# Nanobody substitutions against a Rhodospirillaceae antibiotic biosynthesis monooxygenase

A proline, the first of two in a row, marks a loop beside the helices and strands that form this binding site. The target is an antibiotic biosynthesis monooxygenase from a Rhodospirillaceae bacterium, and the binder is a nanobody. All structures and binding effects here are computed rather than measured, and may be mistaken.

Target sequence: MAIAVTLELKTQPGKGGELVGALKGMLGDTRARQGAQKIEMVVNQDDSDHIVVYEIWDTKEDHQAYMGWRQERGDLDALGGLVAEPPKVTYYDIADPG

Starting nanobody: QVQLVESGGGSVQAGGSLRLSCAASGSISSFKVVGWFRQAPGKEREGVAALWTARGLTYYADSVKGRFTVSLDNAKNTVYLQMNSLKPEDTALYYCAAAKRLPWYVAVEKDYDYWGQGTQVTVSA

Co-folded model of the target and the binder:
């Protein structure tokens, strides 16, 4: 069964737009990864420095392989400079697939 | 060749406190992240806390947030995990781990390249 994943990012004040722009450049590769089904990035309407990427993956293992791939490439170093705290990843069972 | 050595584990009654130490043989600031993981018997190893060394940003698993504090002492080349209000469910083998590249998510053990041997924490009811 597919799973949902959220990647929650909180940026330094005023850096939300920059983070969104950086992620837009990266998410095409994310969508091409084995097991990626749906990837949407949303911005909190009340806080433009609070971004969530909502993701549907075939398995938790596919998502973890993807994260390792990003790490090995060094893609995350620039994003680390924009955030106010480390990104938070949460895995969900899909209770109602719609 | 960097080595990580945990210490400070032991037995404690519920509600008590322990401080774990992770000493690095090389410069701890050469790592981008240092994390604490734990493995209870019969369970998978889970990330509980992490620290980004350059910026001092911290991560805590929800199960330990507010009770555990991770900190860095660059002069002593050591990362600490202060564990307060301990519960029996905190009983586990605790590992220090480090990585030279930032992981996308700091609680994923496969993204850490360097590991200590672990130190046992046992919390009695």
């Amino acid at each position: 069964m597919a799973i949902a994943v959220t990647l929650e990012l909180k940026t330094q004040p005023g850096k939300g737009g920059e983070l969104v722009g950086a992620l837009k450049g990266m998410l095409g590769d994310t969508r091409a990864r084995q097991g990626a089904q749906k990837i949407e990035m949303v911005v909190n309407q009340d806080d433009s420095d609070h971004i969530v990427v909502y993701e549907i993956w075939d398995t938790k293992e596919d998502h973890q392989a993807y994260m390792g791939w990003r790490q090995e490439r060094g893609d995350l170093d620039a994003l680390g400079g924009l955030v106010a705290e480390p990104p938070k990843v949460t895995y969900y069972d899909i209770a109602d697939p719609g | 060749q960097v080595q990580l050595v945990e210490s400070g584990g032991g037995s404690v009654q519920a509600g008590g406190s322990l401080r774990l130490s992770c000493a690095a043989s090389g410069s701890i600031s050469s790592f981008k992240v240092v994390g604490w993981f734990r493995q209870a018997p019969g369970k998978e190893r889970e990330g509980v806390a992490a620290l980004w060394t350059a910026r001092g940003l911290t991560y805590y698993a929800d199960s330990v947030k507010g009770r555990f504090t991770v900190s860095l002492d660059n002069a002593k080349n050591t990362v600490y995990l202060q564990m307060n209000s301990l519960k029996p469910e905190d009983t586990a083998l605790y590992y220090c781990a480090a990585a030279k590249r930032l992981p996308w998510y700091v609680a994923v053990e496969k993204d850490y390249d360097y590991w200590g041997q672990g130190t046992q924490v046992t919390v009695s009811a």

Numbering is sequential along each chain, not by an antibody scheme. Each trial makes one substitution in the parent, meaning the best design so far.

## Trial 1: position 104

With tyrosine in place of Trp104, the nanobody's predicted grip loosens sharply. This CDR3 tryptophan packs against a hydrophobic cluster of target residues: Leu7, Leu23, Met26, Met67, Leu76 and Leu79. The variant has no reliable pose, perhaps because tyrosine fills less space and brings a hydroxyl among nonpolar side chains. Trp104 stays.

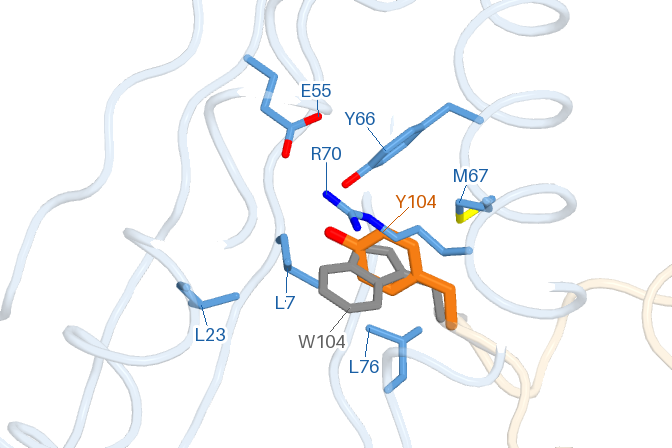
Tyrosine (orange) in place of Trp104 (gray), with target residues in blue, including Leu7, Leu23, Met67 and Leu76. Dashes in these pictures mark polar contacts in a single prediction; the text follows the consensus of the predictions, so the two can differ.

## Trial 2: position 105

When aspartate is introduced in place of Tyr105, predicted binding improves greatly. The CDR3 tyrosine lies against target Lys88 and Val89 and hydrogen-bonds to the Val89 backbone. Aspartate keeps only the Val89 packing, and binder Val108 loses contact with target Met67.

These losses do not explain the gain. A smaller, acidic residue may fit better beside Lys88, although it makes no salt bridge in the model. This variant becomes the parent.

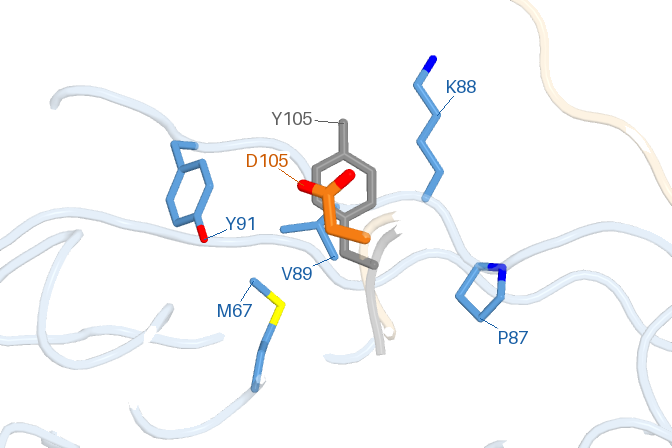
Aspartate in place of Tyr105, near target Pro87, Lys88, Val89 and Tyr91.

## Trial 3: position 109

The binder with proline in place of Glu109 is predicted to be comparable to the parent. Neither residue makes lasting contact with the target, so this CDR3 position seems to tolerate both a lost charge and a stiffer backbone. The parent keeps Glu109.

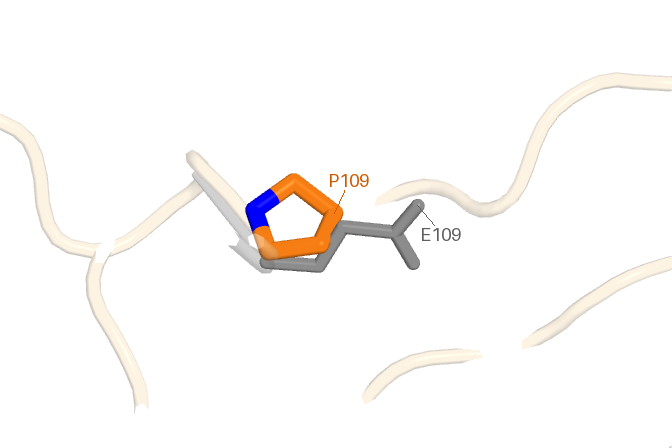
Proline in place of Glu109, with no target residue close enough to be drawn.

## Trial 4: position 99

Lysine in place of Ala99 severely compromises predicted affinity. The alanine, near the start of CDR3, only grazes target Gln71, and the lysine variant cannot be placed with confidence. A long, charged side chain may crowd the base of the loop. Ala99 is retained.

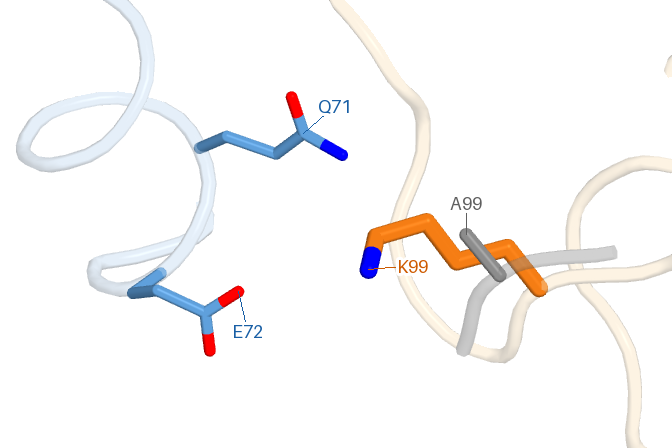
Lysine in place of Ala99, near target Gln71 and Glu72.

## Trial 5: position 55

The short version for lysine in place of Arg55: likely much worse binding. The CDR2 arginine hydrogen-bonds to the backbone of target Gly80 and Val83, whereas lysine merely brushes these residues, Gln12 and Gly81. Both are positively charged, so the difference probably lies in arginine's flat guanidinium group, which can bridge two carbonyls. Arg55 stays.

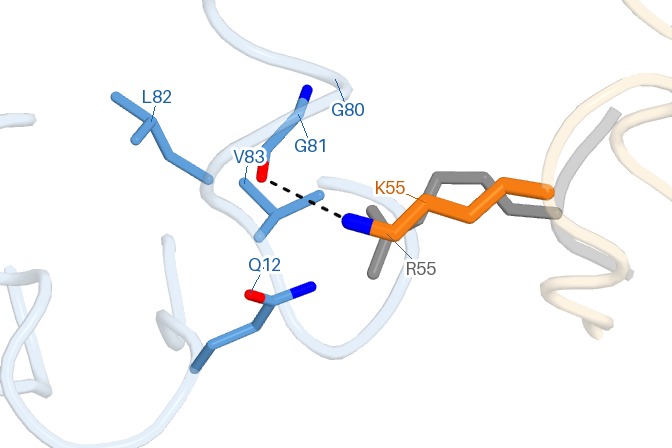
Lysine in place of Arg55, near target Gln12, Gly80, Gly81 and Val83.

## Trial 6: position 103

For tyrosine in place of Pro103, the computed effect on binding is strongly unfavorable. This CDR3 proline makes only slight contact with target Gln71 and Leu76, and the variant yields no dependable pose. Proline's ring may hold the loop in shape just ahead of binder Trp104. The substitution is dropped.

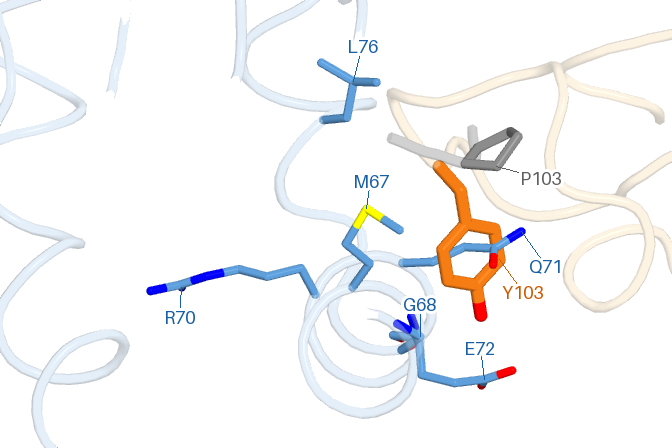
Tyrosine in place of Pro103, laid onto the parent's pose, near target Met67, Gln71 and Leu76.

## Trial 7: position 52

The modelled grip loosens greatly with glycine in place of Trp52. This CDR2 tryptophan spans target Leu76, Gly80, Val83, Pro86 and Pro87, a nonpolar surface well suited to an aromatic ring. Glycine has no side chain to cover it, which plausibly explains why no convincing pose emerges. Trp52 remains.

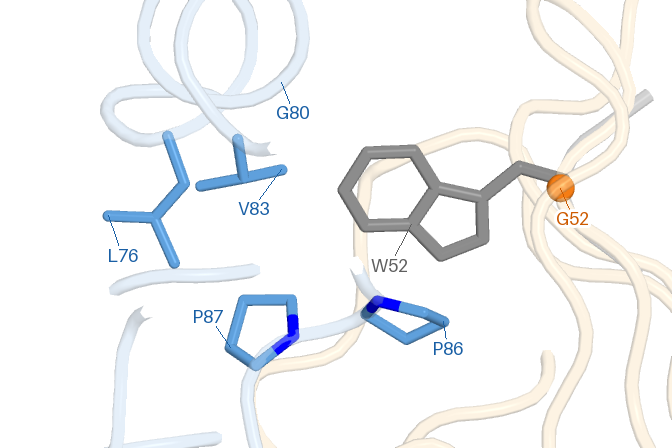
Glycine in place of Trp52, facing target Leu76, Gly80, Val83, Pro86 and Pro87.

## Trial 8: position 102

When methionine is put in place of Leu102, predicted binding is greatly weakened. The CDR3 leucine rests on target Leu76 and Asp77, and its backbone hydrogen-bonds to Asp77. The variant's pose is uncertain. Methionine is also hydrophobic, so leucine's compact, branched shape may be what matters. The parent is unchanged.

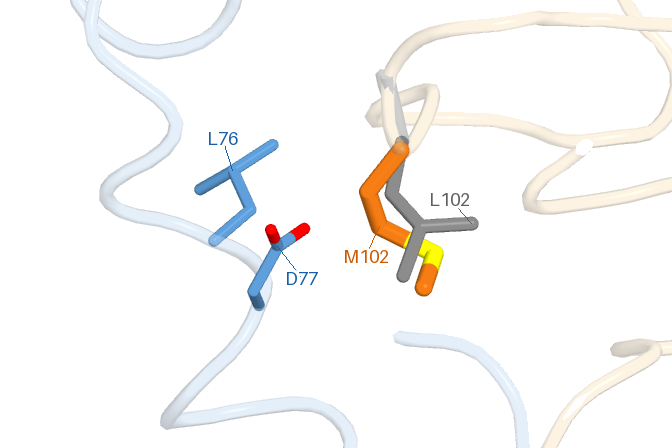
Methionine in place of Leu102, beside target Leu76 and Asp77.

## Trial 9: position 99

The binder with isoleucine in place of Ala99 is expected to be far weaker than the parent. Alanine's light touch on target Gln71 again gives way to an unreliable pose. Since charged lysine and nonpolar isoleucine both fare badly, size is the likelier problem. Alanine stays.

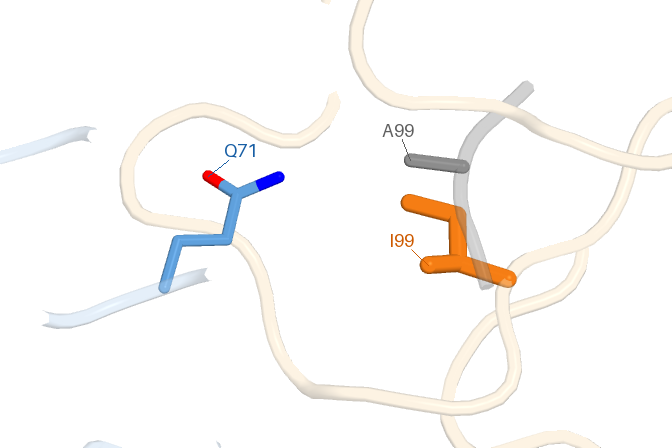
Isoleucine in place of Ala99, near target Gln71.

## Trial 10: position 103

Serine in place of Pro103 sharply reduces predicted affinity. It grazes target Gln71 and Leu76 just as proline does, so the contacts offer no explanation. With both a small and a large replacement doing poorly, proline's restraint on the backbone is a plausible common factor. Pro103 is kept.

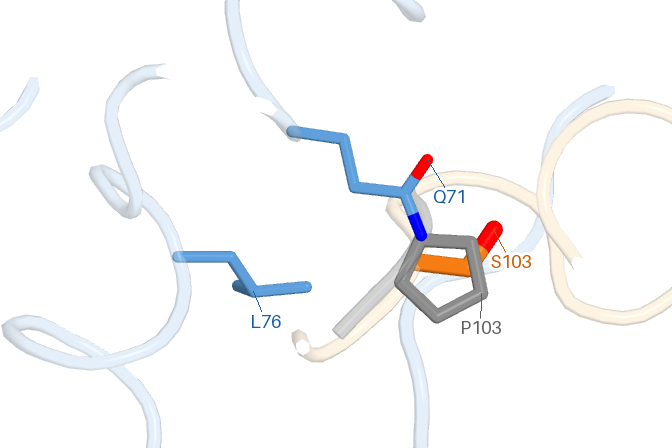
Serine in place of Pro103, near target Gln71 and Leu76.

## Trial 11: position 57

Methionine in place of Leu57, in short, likely binds much worse. The CDR2 leucine lies along the target loop at Ala84, Glu85 and Pro86, while the variant has no trustworthy pose. A more flexible, unbranched chain may sit less snugly on this stretch. Leu57 remains.

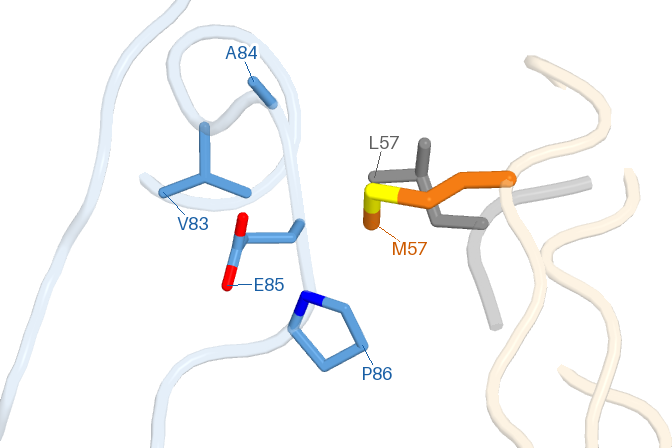
Methionine in place of Leu57, beside target Val83, Ala84, Glu85 and Pro86.

## Trial 12: position 101

The predicted effect of glycine in place of Arg101 is highly unfavorable for binding. The CDR3 arginine packs against target Gln71 and Glu72, forms a salt bridge with Glu72, and hydrogen-bonds to Gln71 through its backbone. The variant finds no clear pose, probably because glycine removes the charge pair and slackens the loop. Arg101 stays.

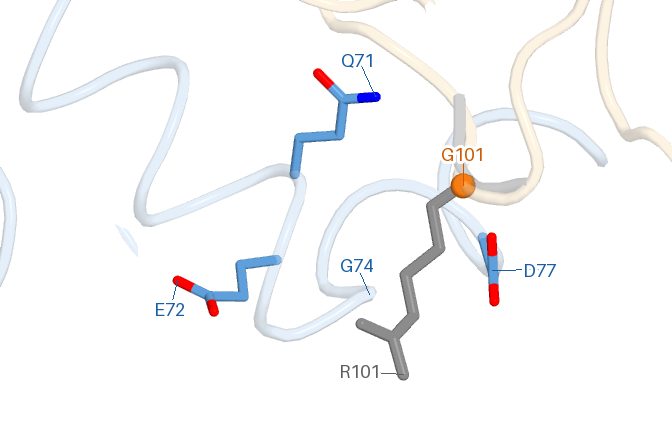
Glycine in place of Arg101, near target Gln71, Glu72, Gly74 and Asp77.

## Trial 13: position 52

With methionine in place of Trp52, the predicted grip is much looser. Of the surface that tryptophan covers, methionine packs only against target Pro86. Binder Leu102 also loses its packing on target Leu76 and Asp77, and binder Trp104 on target Asp75.

Binder Arg55 and Arg101 pick up target Gln12 and Gly74 respectively, apparently without compensating. Together with the glycine result, this suggests a need for a broad ring. Trp52 is retained.

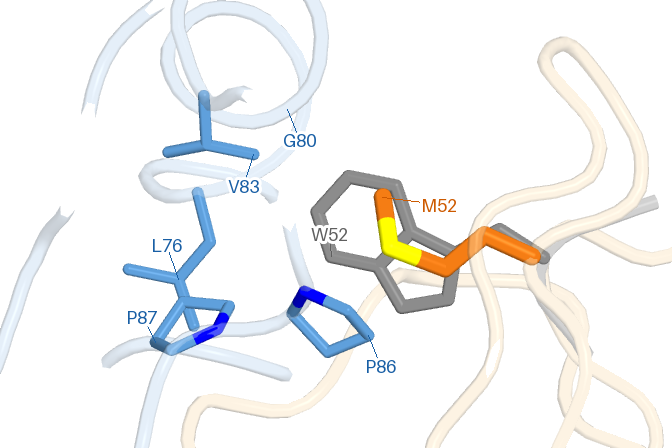
Methionine in place of Trp52, facing target Leu76, Gly80, Val83, Pro86 and Pro87.

## Trial 14: position 105

When phenylalanine is introduced in place of Asp105, computed binding weakens greatly. Aspartate packs against target Val89, whereas the phenylalanine variant cannot be reliably positioned. Both aromatic residues tried here trail aspartate, which suggests a preference for small size, negative charge or both. Asp105 stays.

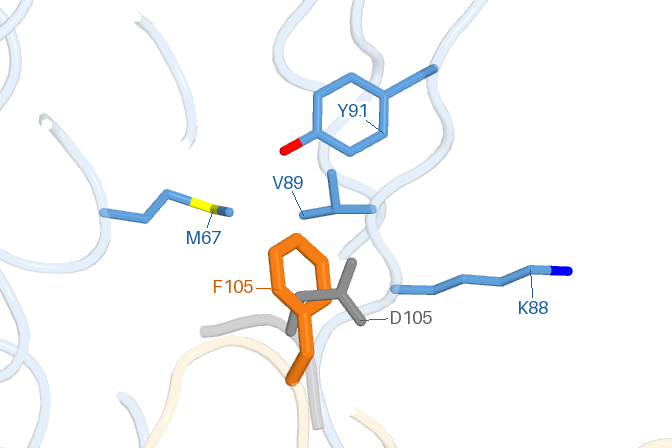
Phenylalanine in place of Asp105, near target Met67, Lys88, Val89 and Tyr91.

## Trial 15: position 106

The binder with serine in place of Val106 is predicted to be stronger than the parent. In the parent, this CDR3 valine has no consistent target contact. Serine just reaches target Pro86, and binder Tyr59 now packs on that proline. The smaller side chain may let its neighbors settle closer. Ser106 joins Asp105 in the new parent.

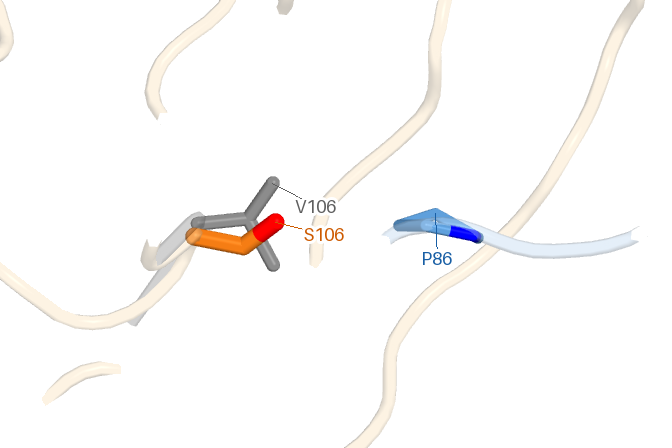
Serine in place of Val106, near target Pro86.

## Trial 16: position 111

Tyrosine in place of Asp111 boosts predicted affinity. The CDR3 aspartate contacts only target Gln71, through packing and a backbone hydrogen bond. Tyrosine keeps both, extends across target Gln64, Met67 and Gly68, and hydrogen-bonds to the Gln64 backbone.

Binder Lys110 stops packing on target Gln64, but the ring's wider coverage of the helix, where glycine leaves room, probably outweighs this. Tyr111 is carried forward.

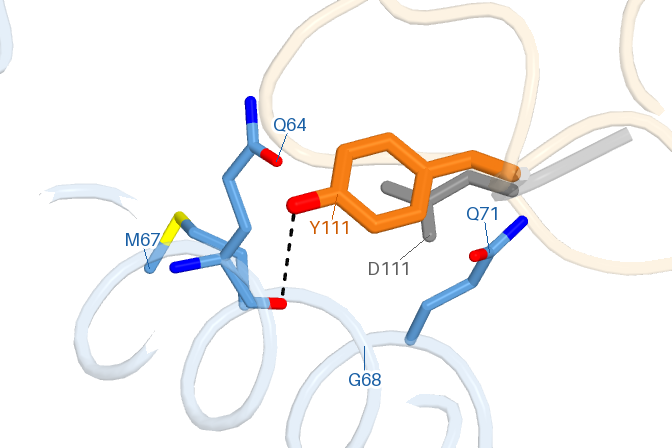
Tyrosine in place of Asp111, against target Gln64, Met67, Gly68 and Gln71.

## What this target wants from a binder

The best design overall carries Asp105, Ser106 and Tyr111. It is predicted to bind far better than the starting nanobody, with a confidently modelled interface.

Final nanobody: QVQLVESGGGSVQAGGSLRLSCAASGSISSFKVVGWFRQAPGKEREGVAALWTARGLTYYADSVKGRFTVSLDNAKNTVYLQMNSLKPEDTALYYCAAAKRLPWDSAVEKYYDYWGQGTQVTVSA

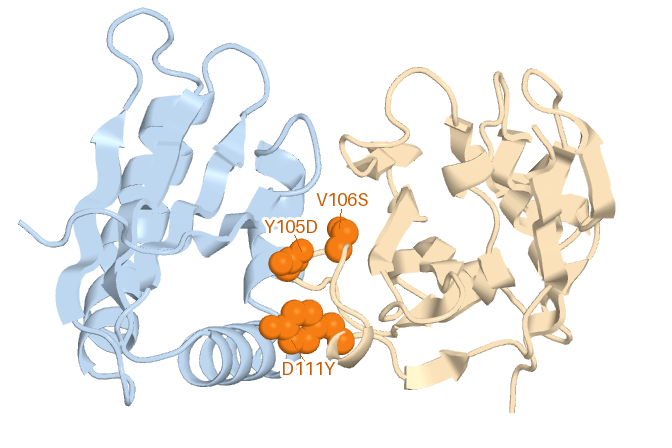
The final complex, with the target in pale blue, the nanobody in pale orange and side chains that differ from the start as orange spheres.

The predictions favor two binder tryptophans: Trp104 in the target's leucine- and methionine-rich cluster, and Trp52 across the surface from target Leu76 to Pro87. Leucines suit binder positions 57 and 102. Binder Arg55 supplies hydrogen bonds to the target backbone, and Arg101 pairs with target Glu72. Binder Asp62 also forms a salt bridge with target Lys88, though no trial tests it.

Elsewhere in CDR3, the predictions favor alanine at 99, proline at 103, aspartate at 105, serine at 106 and tyrosine at 111. They argue against bulk at 99, aromatic rings at 105 and smaller residues at 52, 101 or 104. Even conservative substitutions, such as lysine at 55 or methionine at 57 or 102, carry a large predicted cost.